The binder, a nanobody, covers a patch of strands and loops on a DUF7683 domain-containing protein from Dyadobacter, where acidic side chains lie among aromatic and aliphatic ones. Nothing here is measured: every structure and every effect on binding comes from a prediction.

Target: MKIKRVIFVYDKTNEDLIDEILIDISIESLKSIFTPYEDDPNLIMSYDITEEQTSQLQLFKSIDFDFLNNIYQMECYQE

Starting design: QVQLQESGGGLVQPGGSLRLSCAASGTIVSRSSMGWYRQAPGKERELVASISRSGGTIYAESVEGRFTISRDNVKNTLYLQMNSLKPEDTAMYYCRDGRSRSWGQGTQVTVSS

Backbone model:
């Protein structure tokens, strides 16, 4: 079983999915960027990306965040 | 204010099928990462299946190919179709809303000959 991790970009106004950004970041690094929920130790659920996470994410992938217009969520799914 | 109500559990023979439902209020199922978890006596609660806001799914290896998570956005309801049930699937099954971190009360599934 292989899990892909992605950042989904949604338009803030109409909530349409407008982009998908594949990320190749280890689970260990992701746990340092996102605090896992108590019942989600492997970051399986969706996590909001706010300005707090951006500087750490930029170390791994160059992403132009636009929080005025977009919502960003880290998600995963099985390939 | 989020409420999750599971239903559809019961007693079933091995090889049988059940469909679990989770009716949600105070949250929008299509806008959250939703999941089914289960807990057998003496064991920790474990993830069974999840469906993300985008529709991506994850299944535990023990249920892959036998269980299907889905949702009905009009009814604001999460489903778990369980086929080819085995005694080891016996557990209390819980619906979870990831955004609010809310849980339902659970529905019992018992697979016994």
């Amino acid at each position: 079983m292989k899990i892909k991790r992605v950042i989904f970009v949604y338009d803030k106004t109409n909530e349409d999915l407008i982009d998908e950004i594949l990320i190749d970041i280890s689970i260990e690094s992701l746990k340092s960027i996102f605090t896992p929920y108590e019942d989600d130790p492997n970051l399986i659920m969706s996590y909001d990306i706010t300005e707090e996470q951006t500087s750490q994410l930029q170390l791994f992938k160059s992403i132009d965040f636009d929080f005025l217009n977009n919502i960003y969520q880290m998600e995963c799914y099985q390939e | 204010q989020v409420q999750l109500q599971e239903s559809g559990g019961g007693l079933v023979q091995p090889g049988g099928s059940l469909r679990l439902s989770c009716a949600a209020s105070g949250t929008i199922v299509s806008r959250s990462s939703m999941g089914w978890y289960r807990q057998a006596p003496g064991k920790e609660r474990e993830l069974v299946a999840s469906i993300s806001r985008s529709g991506g799914t994850i299944y535990a290896e023990s249920v892959e190919g036998r269980f299907t998570i889905s949702r009905d956005n009009v009814k604001n309801t999460l489903y778990l179709q369980m086929n080819s049930l085995k005694p080891e699937d016996t557990a209390m099954y819980y619906c979870r809303d990831g955004r609010s971190r809310s849980w339902g009360q659970g529905t019992q599934v018992t697979v016994s000959s």

Numbering runs sequentially along each chain, without an antibody scheme, and every change is to the binder. At the outset, CDR1 reaches the target's E15, M45 and S46. CDR2 meets its F8, Y10, E15, I44 and the strand from E75 to Q78, while CDR3 faces its Y37 and D39. This design is our first lead.

## Leucine at 54

Suppose I claim that S54L binds better than the current lead. Do you agree? You should not: it is predicted to bind far worse. In CDR2, S54 rests against the target's F8 and hydrogen-bonds to its E75. With leucine, no reliable complex emerges, so we can only infer that the spot has little room for a bulky, nonpolar group.

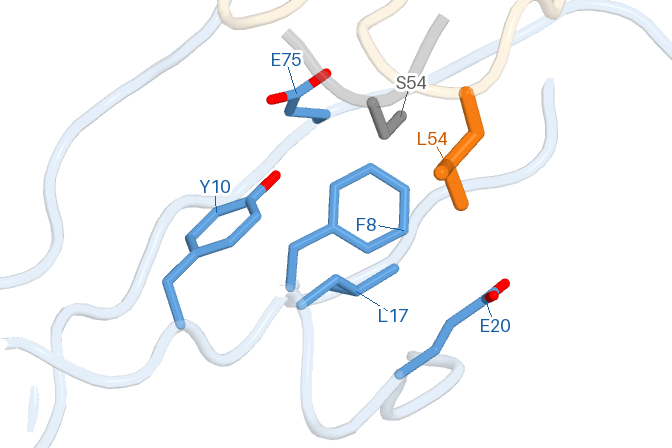
S54L near the target's F8, Y10 and E75, with the old side chain gray, the new one orange and target residues blue. Throughout, dashed lines are the polar contacts of just the one model drawn; the text follows the consensus of the predictions, so the two can differ.

## Leucine at 96

In which direction does R96L push binding? Nowhere; predicted binding stays put. R96, in CDR3, forms a salt bridge with the target's D39, whereas leucine only grazes D39 and M45. The binder's R101 takes over the bridge, which may explain why the loss costs nothing.

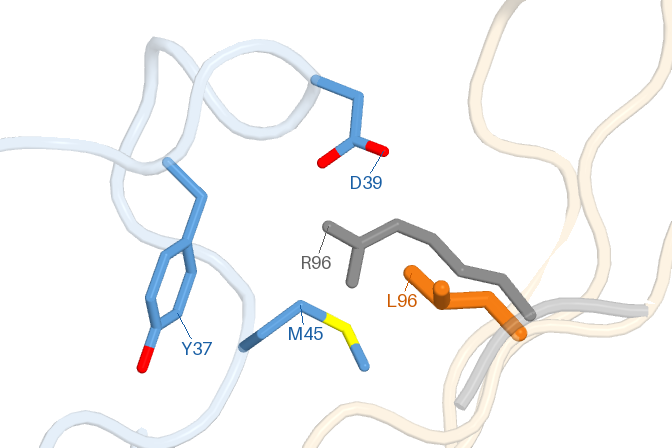
R96L beside the target's Y37, D39 and M45.

## Leucine at 35

Would ordering G35L give us a better binder? No, the prediction is an equivalent one. Glycine at this CDR1 position brushes the target's M45, and leucine just brushes I44 as well. The binder's R96 and R101 settle against M45 while its S33 loses touch with M45 and S46, so gains and losses may cancel.

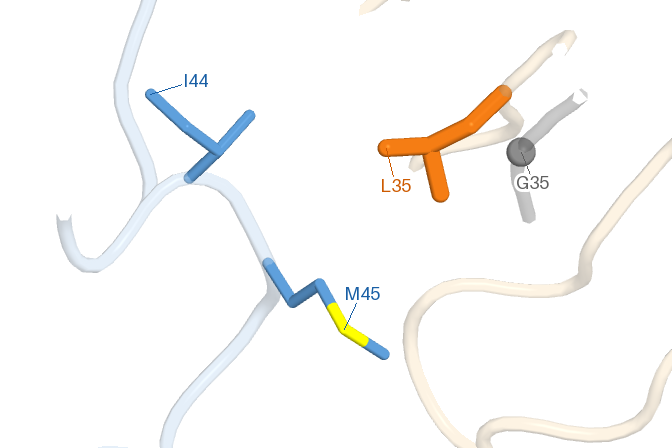
G35L beside the target's I44 and M45.

## Positions 31, 58 and 96

Can R31F+I58T+R96S out-bind the current lead? Yes, it is predicted to, and it becomes the lead. In CDR1, F31 trades arginine's salt bridge with the target's E15 for contact with Y10, E15 and I71, plus a backbone hydrogen bond to Q73. T58, in CDR2, keeps isoleucine's target neighbors, I44 and C76 to Q78. S96 gives up the bridge to D39, but the binder's framework Y37 now hydrogen-bonds to that residue's backbone. A ring suits the partly nonpolar surface by 31, though no single change can take the credit.

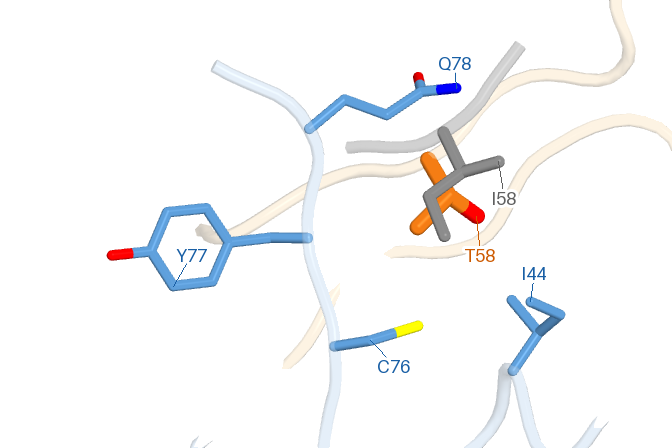
I58T against the target's I44, C76, Y77 and Q78.

## Positions 31, 57 and 58

If we make F31R+T57Y+T58I, does binding suffer? Yes, predicted binding suffers badly. R31 recovers the salt bridge with the target's E15 but abandons Y10, I71 and Q73. In CDR2, Y57 keeps the backbone bond to the target's Q78, and I58 keeps the same neighbors. Losing the ring is a plausible cause, though it is not tested alone.

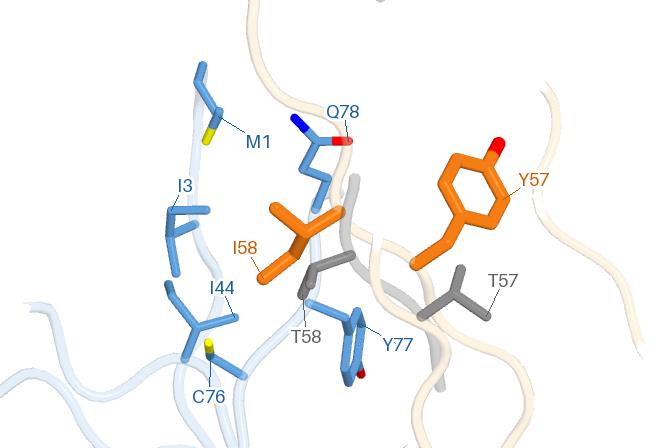
T58I and T57Y near the target's I44 and C76 to Q78.

## Positions 50, 53 and 54

S50A+R53P+S54G improves on the current lead: agree or disagree? Disagree; it is predicted to bind worse. A50, like serine, just skims the target's I44 and M45. P53 lies against E75 but gives up arginine's contact with Y10 and salt bridge with E15, and G54 loosens the hold on Y10. Together, these CDR2 changes seem to remove more than they add.

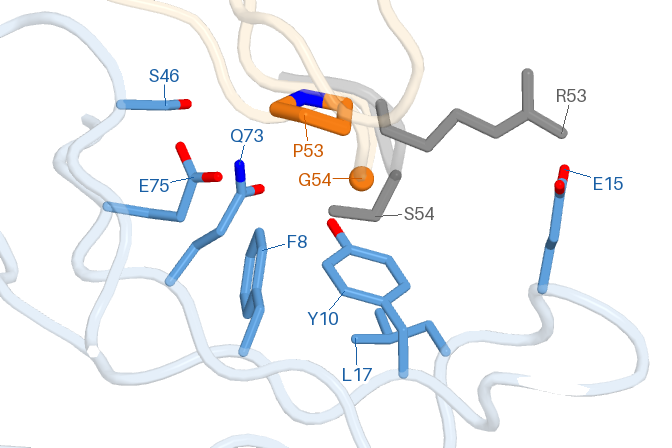
R53P and S54G near the target's F8, Y10, E15 and E75.

## Phenylalanine at 98

Which way does G98F move binding? Steeply downward, in the prediction. G98, in CDR3, lies just within reach of the target's Y37 and M45, and the phenylalanine variant finds no dependable placement. The loop may need glycine's small size or its backbone freedom.

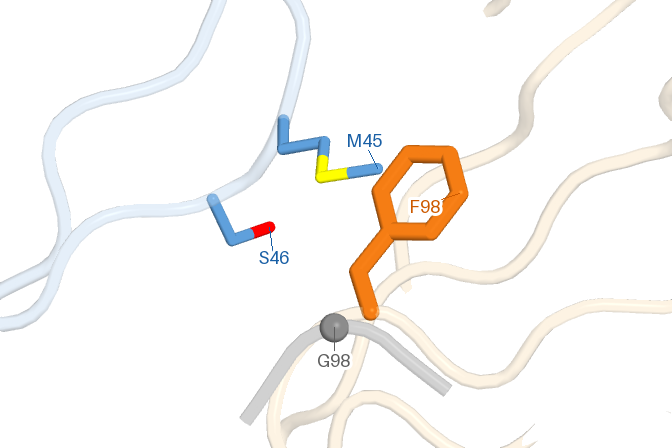
G98F near the target's M45 and S46.

## Position 96 again

Would ordering S96L get us a better binder than we have now? Yes, a better one is predicted, and it becomes the lead. Serine has no lasting target contact, and leucine only grazes M45. Elsewhere, the binder's Y37 gains a hydrogen bond to the side chain of the target's D39, and F31 reaches the target's K12. Leucine may help indirectly, by supporting nearby binder residues. It only tied with arginine earlier, but the comparison now is with serine, in a different background.

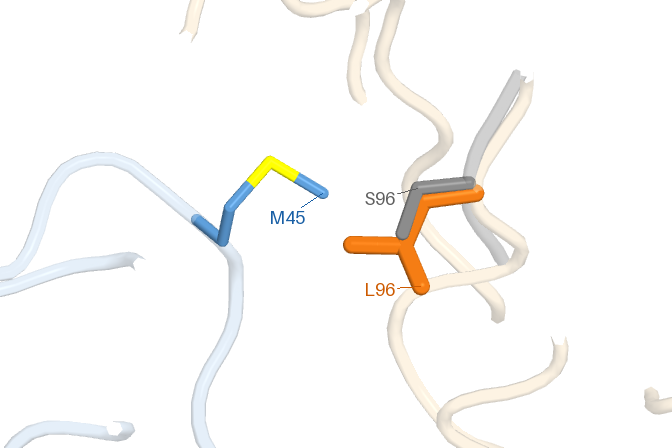
S96L beside the target's M45.

## Positions 33, 99 and 101

Can S33L+R99T+R101Y beat the current lead? No, it is predicted to fall far short. In the lead, S33 hydrogen-bonds to the backbone of the target's S46, while CDR3's R99 and R101 form salt bridges with D48 and D39. The replacements shed that hydroxyl and both charges, and no convincing complex forms. We cannot tell which loss matters most.

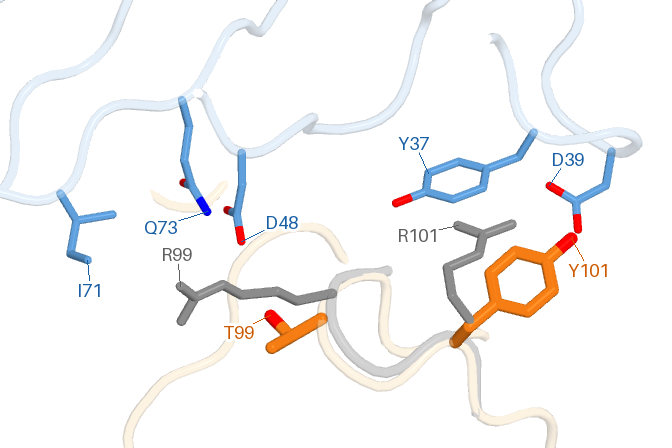
R99T and R101Y near the target's Y37, D39 and D48, with the variant laid onto the earlier design's pose.

## Proline at 98

If G98P is made, does binding suffer? Yes, heavily, according to the prediction. Proline presses more closely than glycine against the target's Y37 and M45, yet hydrogen bonds vanish between binder S30 and target E15, and between binder Y37 and target D39. Again, size or backbone restraint may be the trouble.

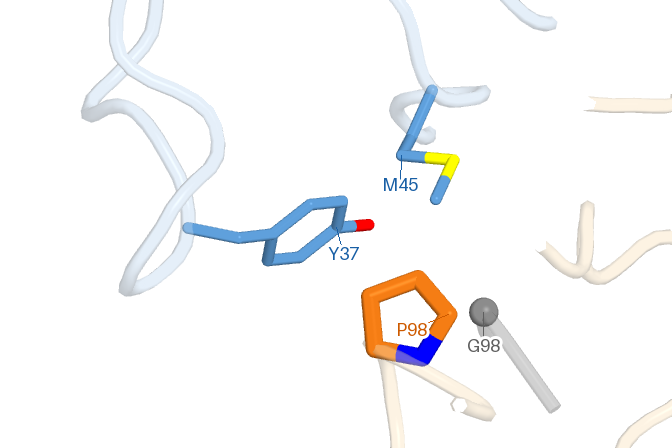
G98P against the target's Y37 and M45.

## Valine at 33

I claim S33V is a better binder than the current lead. Do you agree? The prediction disagrees: it binds far worse. Valine touches the target's M45, S46 and E75, but has no hydroxyl to offer the S46 backbone. Nonpolar contact seems a poor substitute for that hydrogen bond.

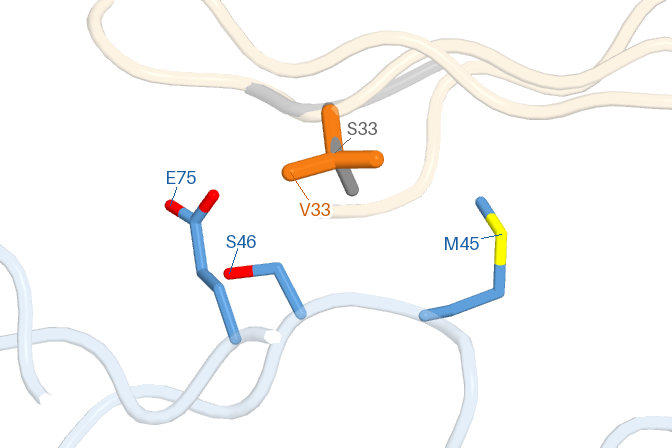
V33, from S33V, among the target's M45, S46 and E75.

## Phenylalanine at 101

Where does R101F push binding? Sharply downward, as modelled. Phenylalanine still leans on the target's Y37 but cannot form arginine's salt bridge with D39, and the binder's own Y37 loses its bond to that side chain. With leucine at 96, the charge at 101 appears hard to spare.

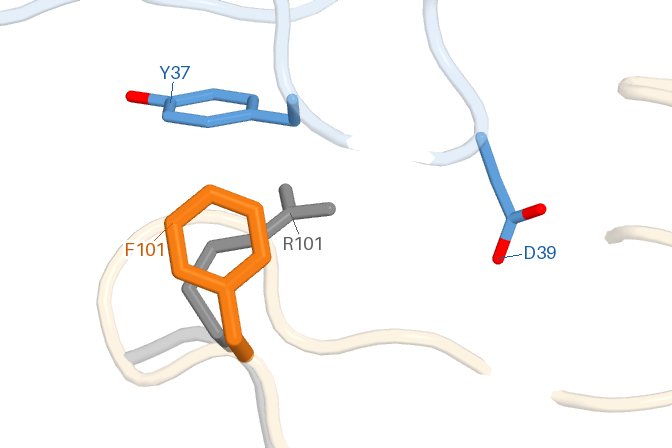
R101F beside the target's Y37 and D39.

## Positions 30, 31 and 33

Would we get a better binder by ordering S30T+F31R+S33I? No, we should expect a far worse one. T30 drops serine's hydrogen bond to the target's E15, and R31 merely skims N14 and E15, leaving the ring's surface uncovered. I33, like valine, trades the bond to the target's S46 for nonpolar contact. The binder's R99 also switches from D48 to E15, so the causes are entangled.

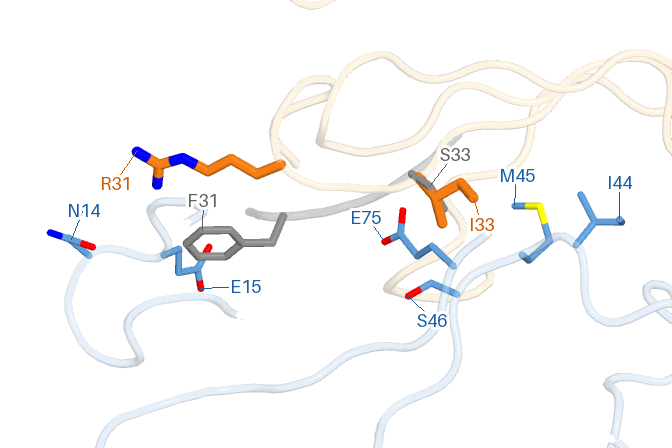
F31R and S33I near the target's N14, E15, M45, S46 and E75, with the old binder laid onto the new pose.

## Threonine at 96

Can L96T out-bind the current lead? No, it falls short in the prediction. Both side chains only brush the target's M45, so direct contact explains little. The bond from binder Y37 to the target's D39 side chain, which arrived with leucine, disappears. Threonine, like serine, may be too small to support it.

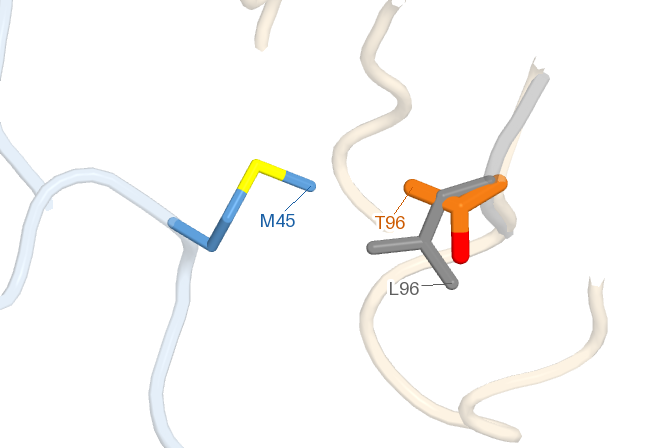
L96T beside the target's M45.

## Positions 58, 96 and 99

Does binding suffer if we make T58I+L96R+R99L? Yes, the predicted loss is large. I58 keeps threonine's neighbors, and R96 regains its salt bridge with the target's D39. However, L99 rests against the target's S46 instead of pairing with D48, and the binder's Y37 loses its hydrogen bonds to D39. One salt bridge does not appear to make up for these combined losses.

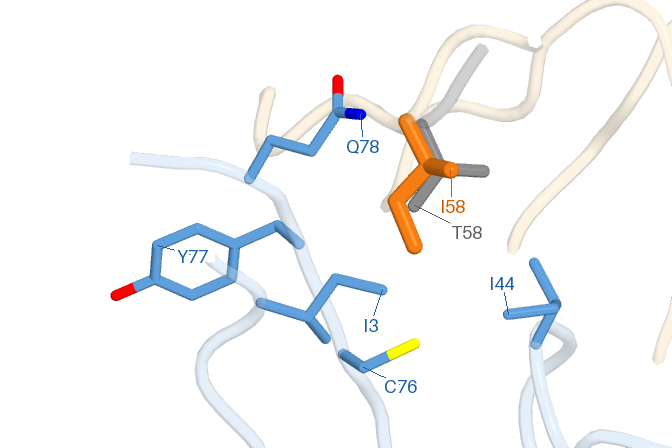
T58I against the target's I44 and C76 to Q78.

## Arginine at 98

G98R binds better than the current lead: true or false? False; it is predicted to bind far worse. Where glycine sits lightly by the target's Y37 and M45, arginine leaves no credible bound arrangement. Aromatic, cyclic and charged replacements all fare badly, which suggests a need for glycine itself.

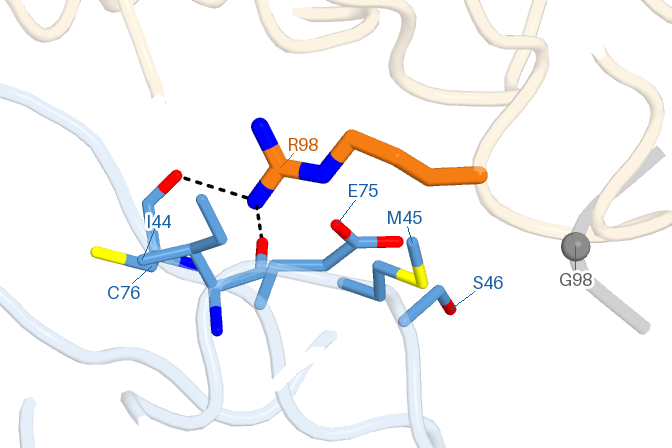
G98R near the target's M45, S46 and E75.

## Methionine at 50

In which direction does S50M take binding? The prediction sends it far downward. Methionine makes fuller contact than serine with the target's I44 and M45. But the binder's S33 switches from the target's S46 backbone to E75, and the binder's Y37 loses its hydrogen bonds to D39. The long side chain probably crowds the interface.

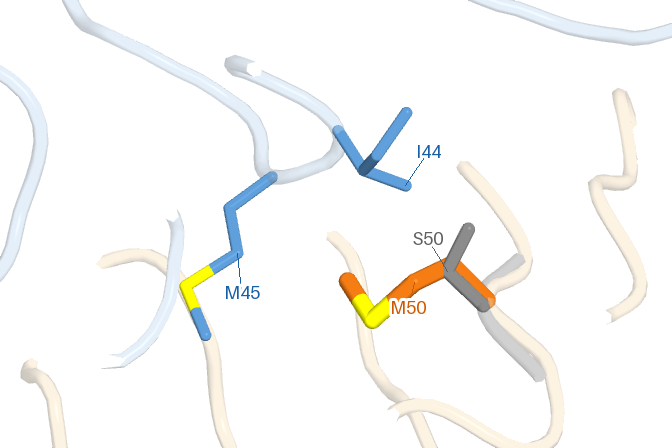
S50M against the target's I44 and M45.

## Positions 30, 58 and 101

Would ordering S30T+T58H+R101Y give us a better binder? No, a worse one is expected. T30 loses the hydrogen bond to the target's E15. H58 keeps I44 and Q78 and reaches I3, but leaves C76 and Y77. Y101 offers the target's D39 a hydrogen bond instead of a salt bridge, while the binder's framework R45 supplies a new bridge, perhaps cushioning the loss.

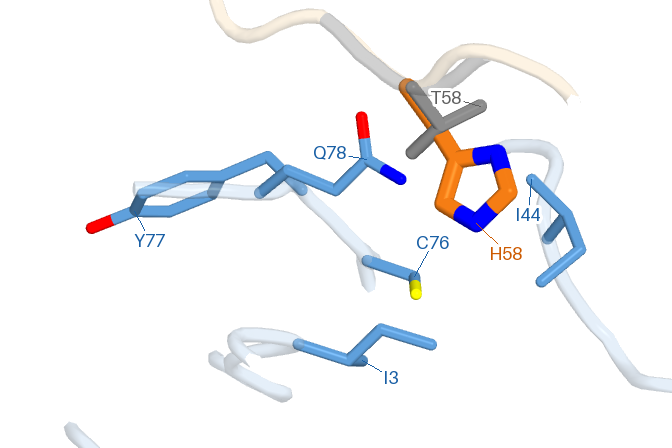
T58H near the target's I3, I44 and C76 to Q78.

## Positions 30, 50 and 52

Can S30F+S50T+S52T outdo the current lead? No, the prediction is a tie, and the lead stays. F30 loses the bond to the target's E15, while T50 fits more closely against I44 and M45, and T52 against F8. As with methionine at 50, the binder's S33 switches to E75, but here its Y37 keeps hold of the target's D39. Modest added contact may offset the lost bonds.

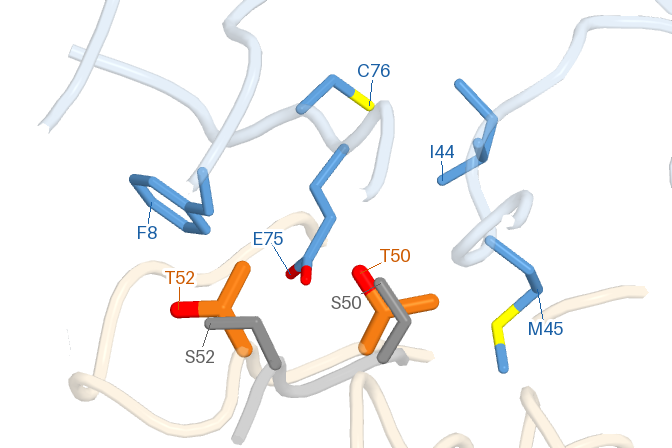
S52T and S50T near the target's F8, I44, M45 and E75.

## What this target wants

The best design overall differs from the start by R31F+I58T+R96L. It is predicted to bind far better than the starting design, with moderate confidence in the modelled interface.

Final design: QVQLQESGGGLVQPGGSLRLSCAASGTIVSFSSMGWYRQAPGKERELVASISRSGGTTYAESVEGRFTISRDNVKNTLYLQMNSLKPEDTAMYYCLDGRSRSWGQGTQVTVSS

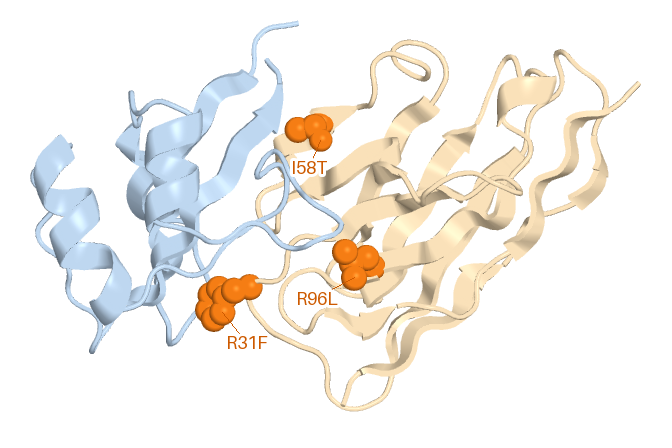
The whole final complex, with the target pale blue, the binder pale orange and the side chains that differ from the start as orange spheres.

The predictions favor positive charge facing the target's acidic loops: binder R53 at E15, R99 at D48 and R101 at D39, with only R101 tested alone. They favor leucine over small polar residues at 96, apparently supporting the hydrogen bond from binder Y37 to target D39. Phenylalanine at 31, covering the target's Y10 and I71, and threonine at 58, where CDR2 runs along the strand ending at Q78, are also favored, though neither is isolated.

Elsewhere the predictions favor staying small: glycine at 98, serine at 33 and 54, and serine or perhaps threonine at 50. Avoid branched nonpolar groups at 33 and 54, a long side chain at 50, any replacement of G98 and loss of the charge at 101. On this surface, extra contact that displaces the polar links, especially those to the target's D39, tends to weaken predicted binding.